An arginine near the start of a helix, offering both a charged side chain and an accessible backbone, marked the binding site on the target, a TetR-like C-terminal domain-containing protein from Bacillales.

Target sequence: MEAFKQLFKSKIAAVESTTPEVALRQGWDDYVRFAAARPRIYAAMMGRLLEGAHIEAADQSYQTLVQNIQRVADEGKLAVSVQAAADLVWASANTASWLYVTAQIRKAPPPQLNVVELIRESVMQIILIQKPDADSK

Starting minibinder, 75 residues: DEEFFRLFEEIIKFMSDEKLRRLIEELADYGFALFVYYQNNSGSSPHDLYEEFERRADFAERMVDQLYEELERRR

Predicted starting complex, target first:
Amino acid sequence: MEAFKQLFKSKIAAVESTTPEVALRQGWDDYVRFAAARPRIYAAMMGRLLEGAHIEAADQSYQTLVQNIQRVADEGKLAVSVQAAADLVWASANTASWLYVTAQIRKAPPPQLNVVELIRESVMQIILIQKPDADSK
Amino acid sequence: DEEFFRLFEEIIKFMSDEKLRRLIEELADYGFALFVYYQNNSGSSPHDLYEEFERRADFAERMVDQLYEELERRR
């Protein structure tokens, strides 16, 4: 618990310095990295969710995701509804995680990094407004 | 920590399947709670704080792996 208290204090100072788009990408990457490094924990959690278990940590993670997406929307940068963006980000992160986790369980080569990055950026391209403010010519 | 895992491997042989699965759930909840806390607090975290977080998550992952191996042995 002491390590959590230290990390929480650091996060309060940092949250105000990152843009919401950066936070979405960082959160996506962190989720996939955690799952890839801890395939047994990931698989156990997914199994519990599929069985309908109520998991406080999963609820907190989803609420944080929605809050970050709402910040993107508040800046006028969200191209889809908050709910659609949350579903897309969560589903794509789980898809990338599934590639890593199933490869490890089967003792097969991991997915190529560029494929994982394409999954992330394809979702970001769908949910974020891409229109530049600059000269259209 | 190798001594812990050696003892853990022996102790879990005396636990019921129900208790093993319960412990897997508790460790998975713990590991995911660690991740959620890190995710909410990682924006300015030094690399050293990240390493401690990973160490705790990896410790839990190894415990869960041993629990699954014991359940598989019983089949």

All structures and outcomes described here were computed, and none was measured.

Initially, the binder's helix 2 laid Phe32 and Phe35 against a largely hydrophobic target surface that included Tyr31, Phe34 and Met45. Its helix 3 presented acidic side chains to target Arg38 and Arg40. Every mutation was made in the binder, on the current lead, meaning the best design up to that point.

## Variant 1

Leucine 27 to valine, glycine 31 to threonine and tyrosine 38 to arginine scored below the starting design. Thr31 packed against target Phe34 and Ile41, which glycine had only grazed, while the other two positions lost faint contacts. Binder Glu61 also lost its hydrogen bonds to the backbone of target Arg40 and Ile41, which may have outweighed the new packing.

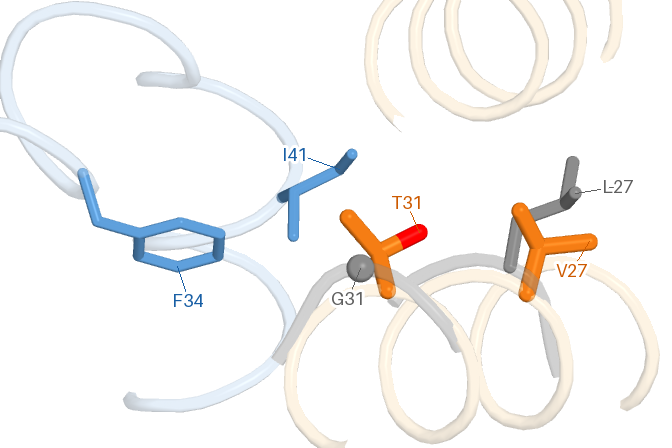
Glycine 31 to threonine and leucine 27 to valine near target Phe34 and Ile41, with old side chains gray, new ones orange and target residues blue. Dashes in these pictures mark polar contacts in a single prediction; the text counts only contacts that most of the models share.

## Variant 2

Alanine 28 to tryptophan with serine 44 to glutamine was predicted to be harmful. The indole rested on target Arg40, Ile41 and Ala44, while binder position 44 stayed free. The binder shifted and its Glu61 lost the bond to the target's Arg40 backbone, suggesting that the ring did not fit the original arrangement.

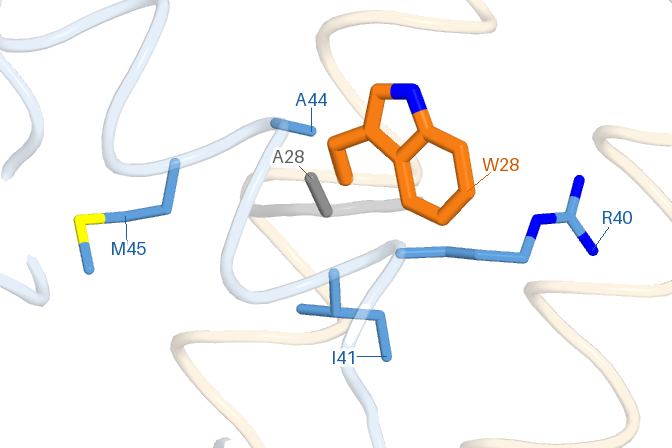
Alanine 28 to tryptophan beside target Arg40, Ile41, Ala44 and Met45.

## Variant 3

The calculation strongly disfavored phenylalanine 35 to histidine, valine 64 to aspartate and tyrosine 68 to tryptophan. Phe35 had covered target Asp30, Tyr31 and Phe34, and the other two had leaned on target Arg40. No reliable complex emerged, so lost hydrophobic packing was only a possible cause.

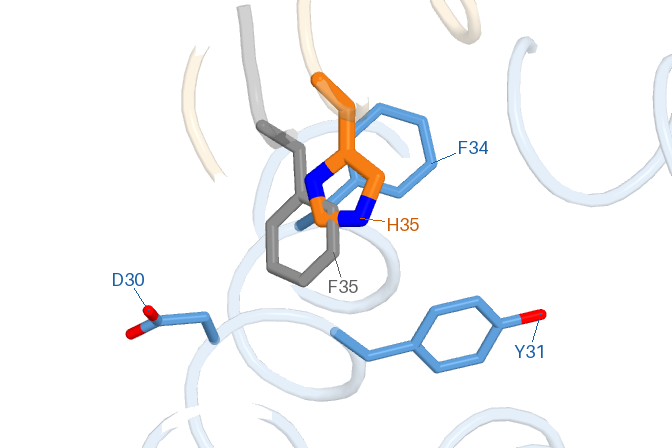
Phenylalanine 35 to histidine with target Asp30, Tyr31 and Phe34.

## Variant 4

Alanine 28 to tryptophan with glycine 31 to methionine scored far below the current lead. The two small residues had sat lightly against target Ile41 and its neighbors. Enlarging both may have crowded this face of helix 2, and the binder could not be placed with confidence.

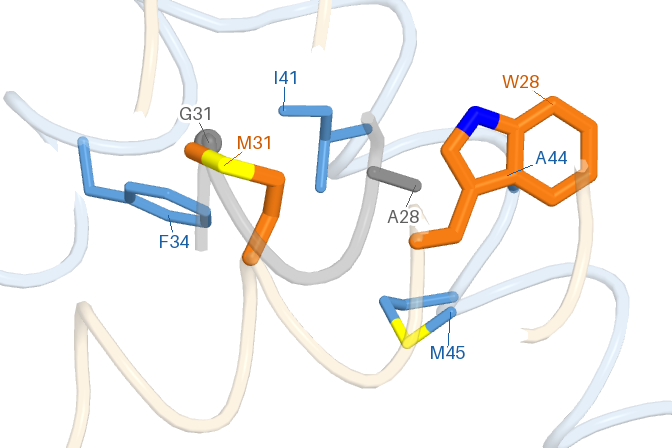
Alanine 28 to tryptophan and glycine 31 to methionine with target Phe34, Ile41, Ala44 and Met45.

## Variant 5

Glutamate 54 to methionine, glutamate 61 to aspartate and tyrosine 68 to glutamate were computed to be very unfavorable together. Uncharged Met54 gave up a salt bridge to target Arg38, while Glu68 replaced aromatic packing on target Arg40 with a salt bridge. Asp61 kept both backbone hydrogen bonds, and no single mutation could be blamed.

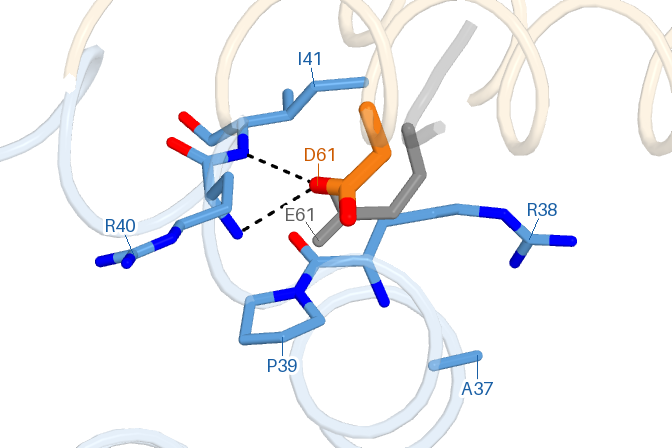
Glutamate 61 to aspartate beside target Arg38, Arg40 and Ile41.

## Variant 6

Glutamate 25 to alanine, valine 36 to alanine and serine 44 to isoleucine scored above the starting design, and all three were carried forward. Ala25 still touched target Arg48, Ala36 eased away from target Ala57 and Ser61, and Ile44 made no lasting contact.

Binder Phe32 moved from target Ala57 and Ala58 onto Ile41 and Tyr42, and binder Gln39 gained a hydrogen bond to target Ser61. Smaller, helix-favoring alanines may have let helix 2 settle better, although their effect was not isolated.

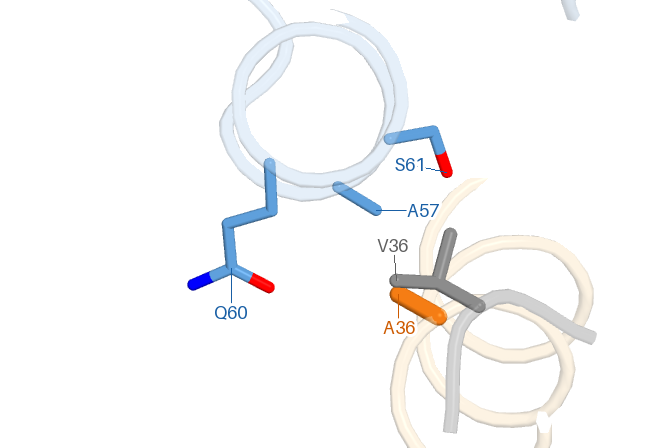
Valine 36 to alanine near target Ala57, Gln60 and Ser61.

## Variant 7

Combining leucine 27 to phenylalanine, glutamate 61 to tryptophan and aspartate 65 to tryptophan was predicted to be severely damaging. Leu27 had only brushed target Ile41, but the two carboxylates had engaged the backbone and charge of target Arg40. Tryptophan could supply neither interaction in the same way, perhaps explaining why no dependable binding position was found.

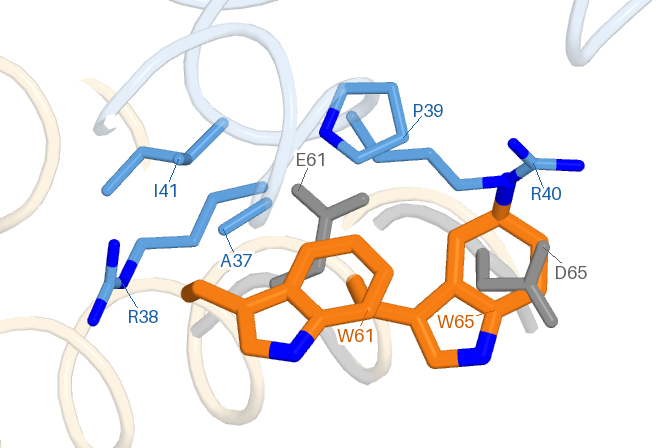
Glutamate 61 and aspartate 65, each to tryptophan, with target Arg38, Arg40 and Ile41.

## Variant 8

Alanine 28 to isoleucine, phenylalanine 32 to valine and phenylalanine 53 to tyrosine scored far below the current lead. Phe32 had spanned target Tyr31, Phe34, Ile41, Tyr42 and Met45, whereas valine reached only Met45 and Ala57. In the shifted complex, Ile28 met target Ala44 and Tyr53 barely reached target Phe34. Valine was plausibly too small to cover this broad hydrophobic patch.

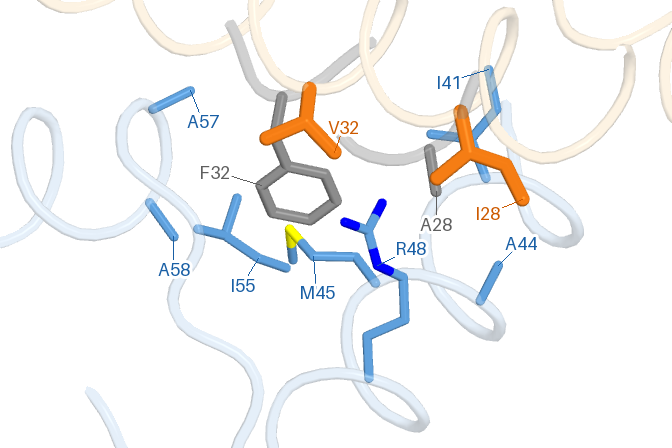
Phenylalanine 32 to valine and alanine 28 to isoleucine near target Ala44, Met45 and Ala57.

## Variant 9

Glutamate 61 to aspartate, aspartate 65 to glutamate and tyrosine 68 to glutamate were strongly disfavored as a set. The backbone bonds from position 61 and the salt bridge from position 65 survived. However, Glu68 scarcely reached target Arg40 and binder Phe53 left target Phe34, so poorer packing may have contributed.

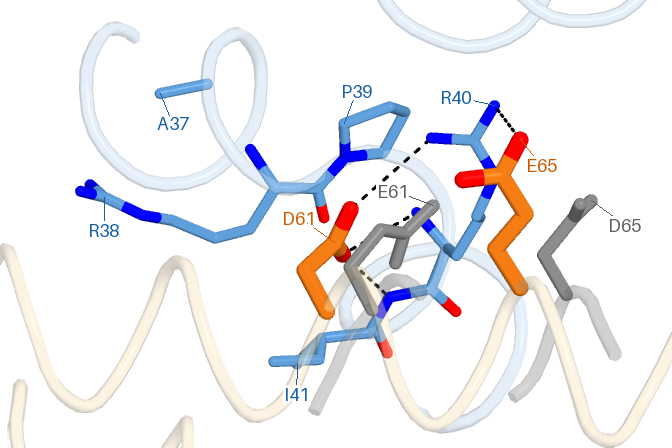
Glutamate 61 to aspartate and aspartate 65 to glutamate beside target Arg38, Arg40 and Ile41.

## Variant 10

Phenylalanine 59 to lysine with glutamate 61 to glutamine was predicted to be very harmful. Neutral Gln61 kept the backbone bond to target Ile41 but lost the one to Arg40. Position 59 had no stable target contact before or after, although lysine could have disturbed the binder's own packing.

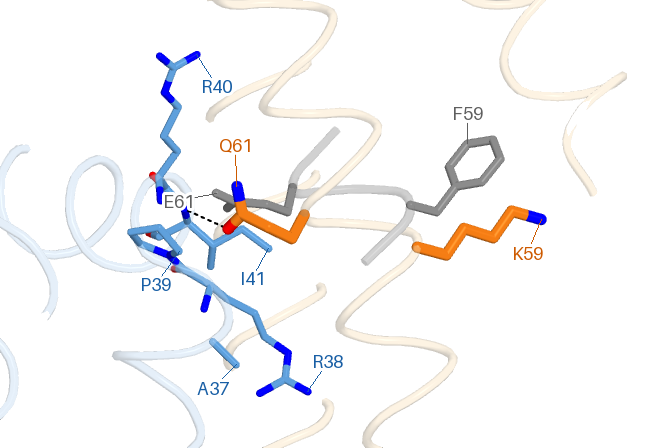
Glutamate 61 to glutamine and phenylalanine 59 to lysine with target Arg38, Arg40 and Ile41.

## Variant 11

Glycine 31 to lysine with glutamate 61 to lysine scored far below the current lead. No trustworthy complex was obtained. Lys61 could not accept hydrogen bonds from the target backbone and was probably repelled by the nearby arginines, while Lys31 may have crowded target Phe34 and Ile41.

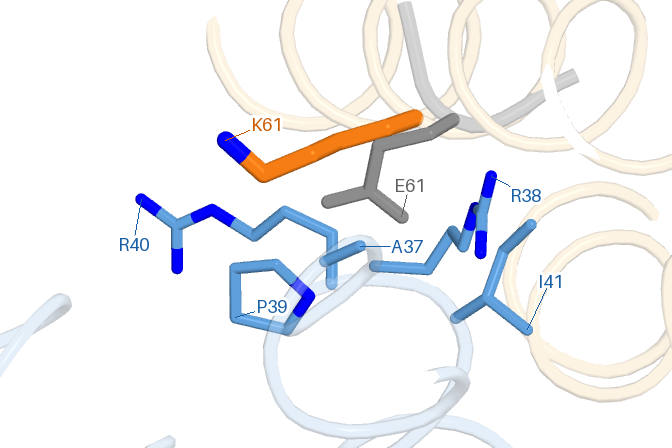
Glutamate 61 to lysine, superimposed on the earlier design's pose, with target Arg38, Arg40 and Ile41.

## Variant 12

The calculation heavily disfavored phenylalanine 35 to alanine with glutamate 61 to arginine. The binder docked differently, and neither new residue held a target contact. Removing an aromatic ring from helix 2 and reversing a charge on helix 3 probably undermined both halves of the interface.

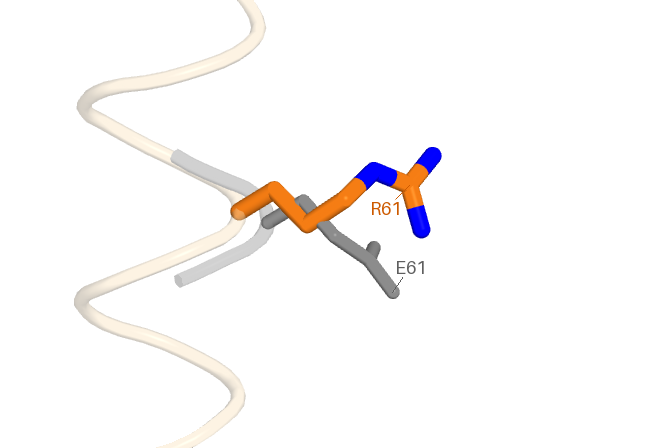
Glutamate 61 to arginine, with the old binder superimposed on the new pose and no target residue near enough to draw.

## Variant 13

Asparagine 40 to alanine with aspartate 65 to lysine was predicted to be advantageous, and both mutations entered the current lead. Ala40 gave up a hydrogen bond to target Thr64, and Lys65 lay against target Arg40 without the former salt bridge.

The binder shifted, bringing its Ala28 onto target Ala44 and Met45 and its Asp29 onto target Ile55. Its Phe32 left target Phe34, Ile41 and Tyr42 and now lay among Met45, Leu49, Ile55, Ala57 and Ala58. This repacking may have more than repaid the lost polar interactions, which often contribute little when exposed to water.

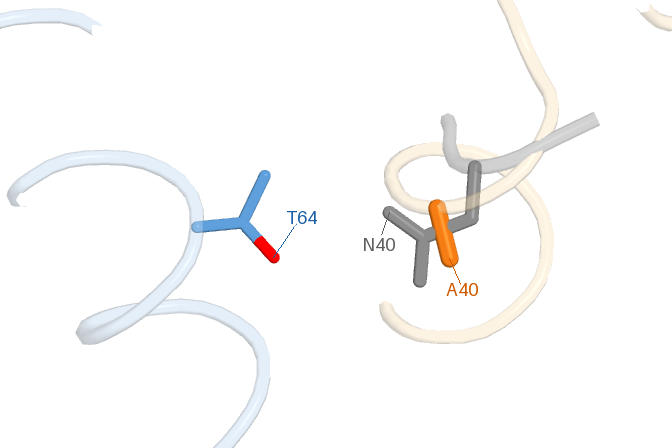
Asparagine 40 to alanine near target Thr64.

## Variant 14

Glutamate 51 to lysine with glutamate 61 to aspartate was computed to be highly unfavorable. Position 51 remained off the interface, and Asp61 preserved the contacts of glutamate. On helix 2, however, Asp29 lost target Ile55, and Phe32 traded target Leu49 and Ile55 for Ile41 and Tyr42, partly undoing the recent repacking.

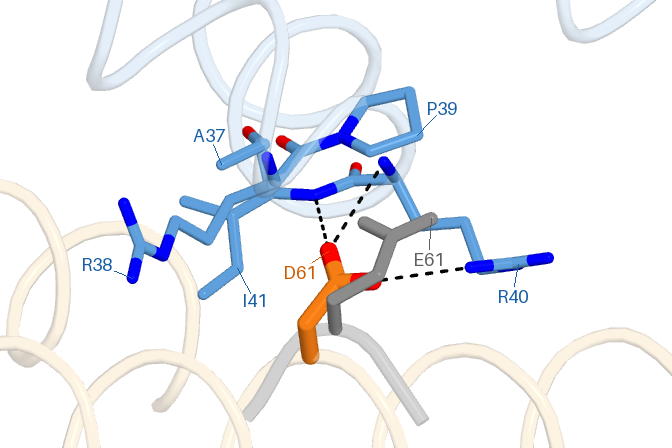
Glutamate 61 to aspartate against target Arg38, Arg40 and Ile41.

## Variant 15

Glutamate 61 to aspartate with valine 64 to isoleucine scored far below the current lead. Like valine, Ile64 touched target Arg40 and Ile41, and Asp61 even added a salt bridge to that arginine. Helix 2 meanwhile lost contacts with target Met45, Leu49 and Ile55, suggesting that the shorter acid kept its bonds at a cost elsewhere.

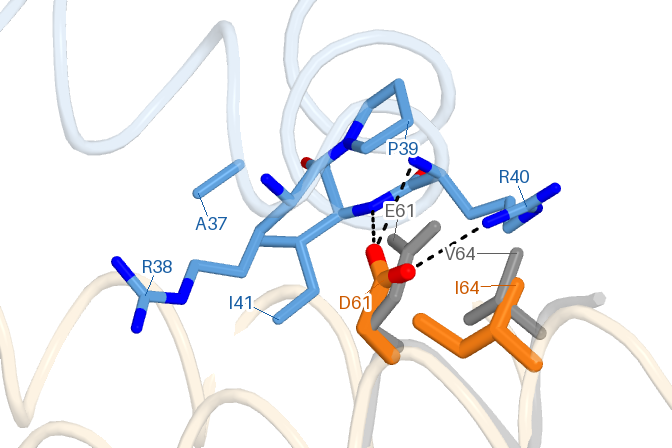
Glutamate 61 to aspartate and valine 64 to isoleucine beside target Arg40 and Ile41.

## Variant 16

Phenylalanine 5 to leucine with glutamate 61 to aspartate was predicted to be very damaging. Position 5, in helix 1, did not engage the target. Asp61 kept the backbone bonds and formed a salt bridge with target Arg40, but binder Ala28 lost target Ala44 and Met45, and binder Asp29 lost target Ile55.

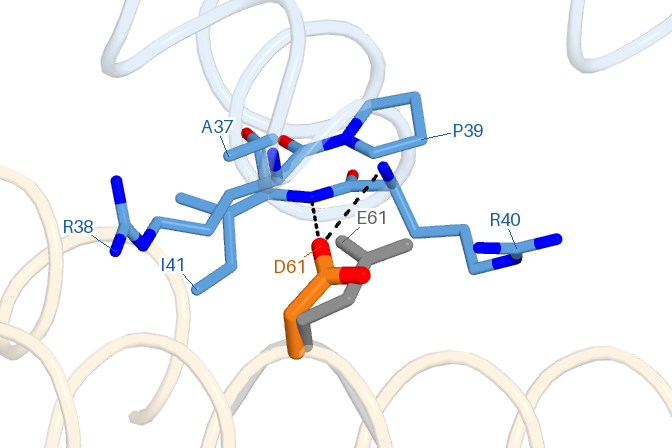
Glutamate 61 to aspartate with target residues Ala37 through Ile41.

## Variant 17

Aspartate 29 to phenylalanine, phenylalanine 32 to valine and phenylalanine 53 to leucine were strongly disfavored by the calculation. They removed the acid paired with target Arg48, the ring beside target Met45 and the ring on target Phe34. The binder's placement was too uncertain to show which loss mattered most.

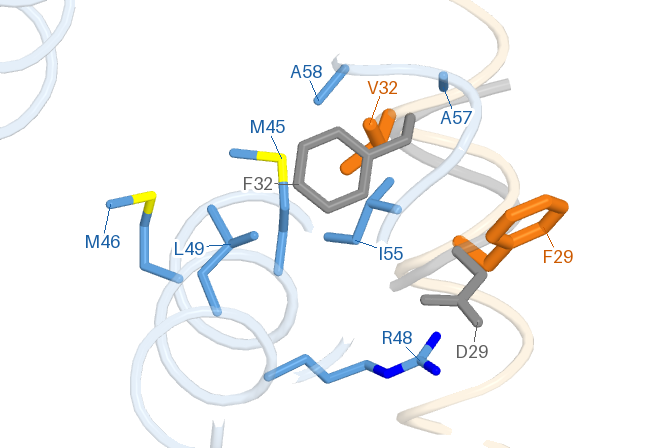
Phenylalanine 32 to valine and aspartate 29 to phenylalanine with target Met45, Arg48, Leu49 and Ile55.

## Variant 18

Leucine 23 to alanine, leucine 34 to glutamine and glutamate 61 to aspartate scored far below the current lead. Neither leucine had held the target, though both may have supported the binder's fold. Asp61 retained the backbone bonds, but the binder shifted and helix 2 again lost contacts with target Met45, Leu49 and Ile55.

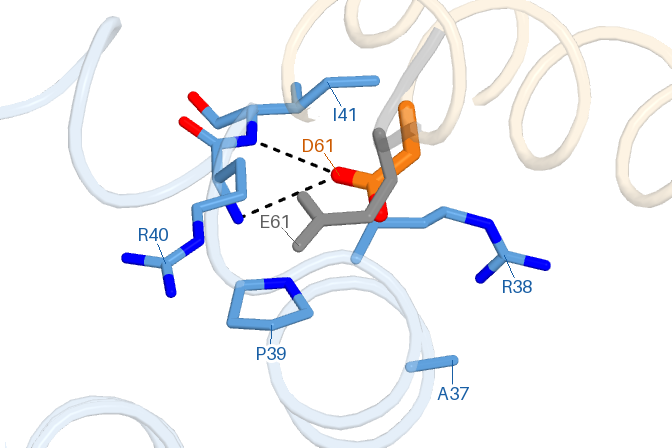
Glutamate 61 to aspartate near target Arg38, Arg40 and Ile41.

## The design and its target

Variant 13 was the best overall, scoring far above the start with a confidently predicted interface. It carried glutamate 25 to alanine, valine 36 to alanine, asparagine 40 to alanine, serine 44 to isoleucine and aspartate 65 to lysine.

Final sequence: DEEFFRLFEEIIKFMSDEKLRRLIAELADYGFALFAYYQANSGISPHDLYEEFERRADFAERMVKQLYEELERRR

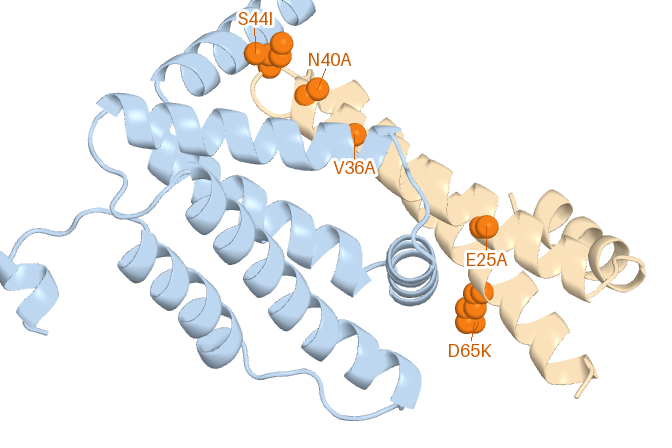
The final complex, with the target pale blue, the binder pale orange and side chains that differ from the start as orange spheres.

On the binder's helix 3, the predictions favored glutamate at position 61, hydrogen bonded to the backbone of target Arg40 and Ile41. Every variant that replaced it scored far lower, although each carried other mutations. Even aspartate, which kept those bonds, fared poorly throughout, suggesting that reach mattered as well as charge. Around it, the best design paired Glu54 and Asp58 with target Arg38, set Phe53 on target Phe34, and packed Val64, Lys65 and Tyr68 against target Arg40.

On helix 2, the predictions favored aromatic rings at 32 and 35 for the hydrophobic surface and small residues at 28 and 31, with Asp29 retained opposite target Arg48. Alanines at 25, 36 and 40 were favored within their combinations, as was the loop's Ile44, which ultimately touched target Val15. The changes to avoid, by these calculations, were added bulk at binder positions 28 and 31, smaller or more polar side chains at 32 and 35, and a shorter, neutral or positive residue at 61.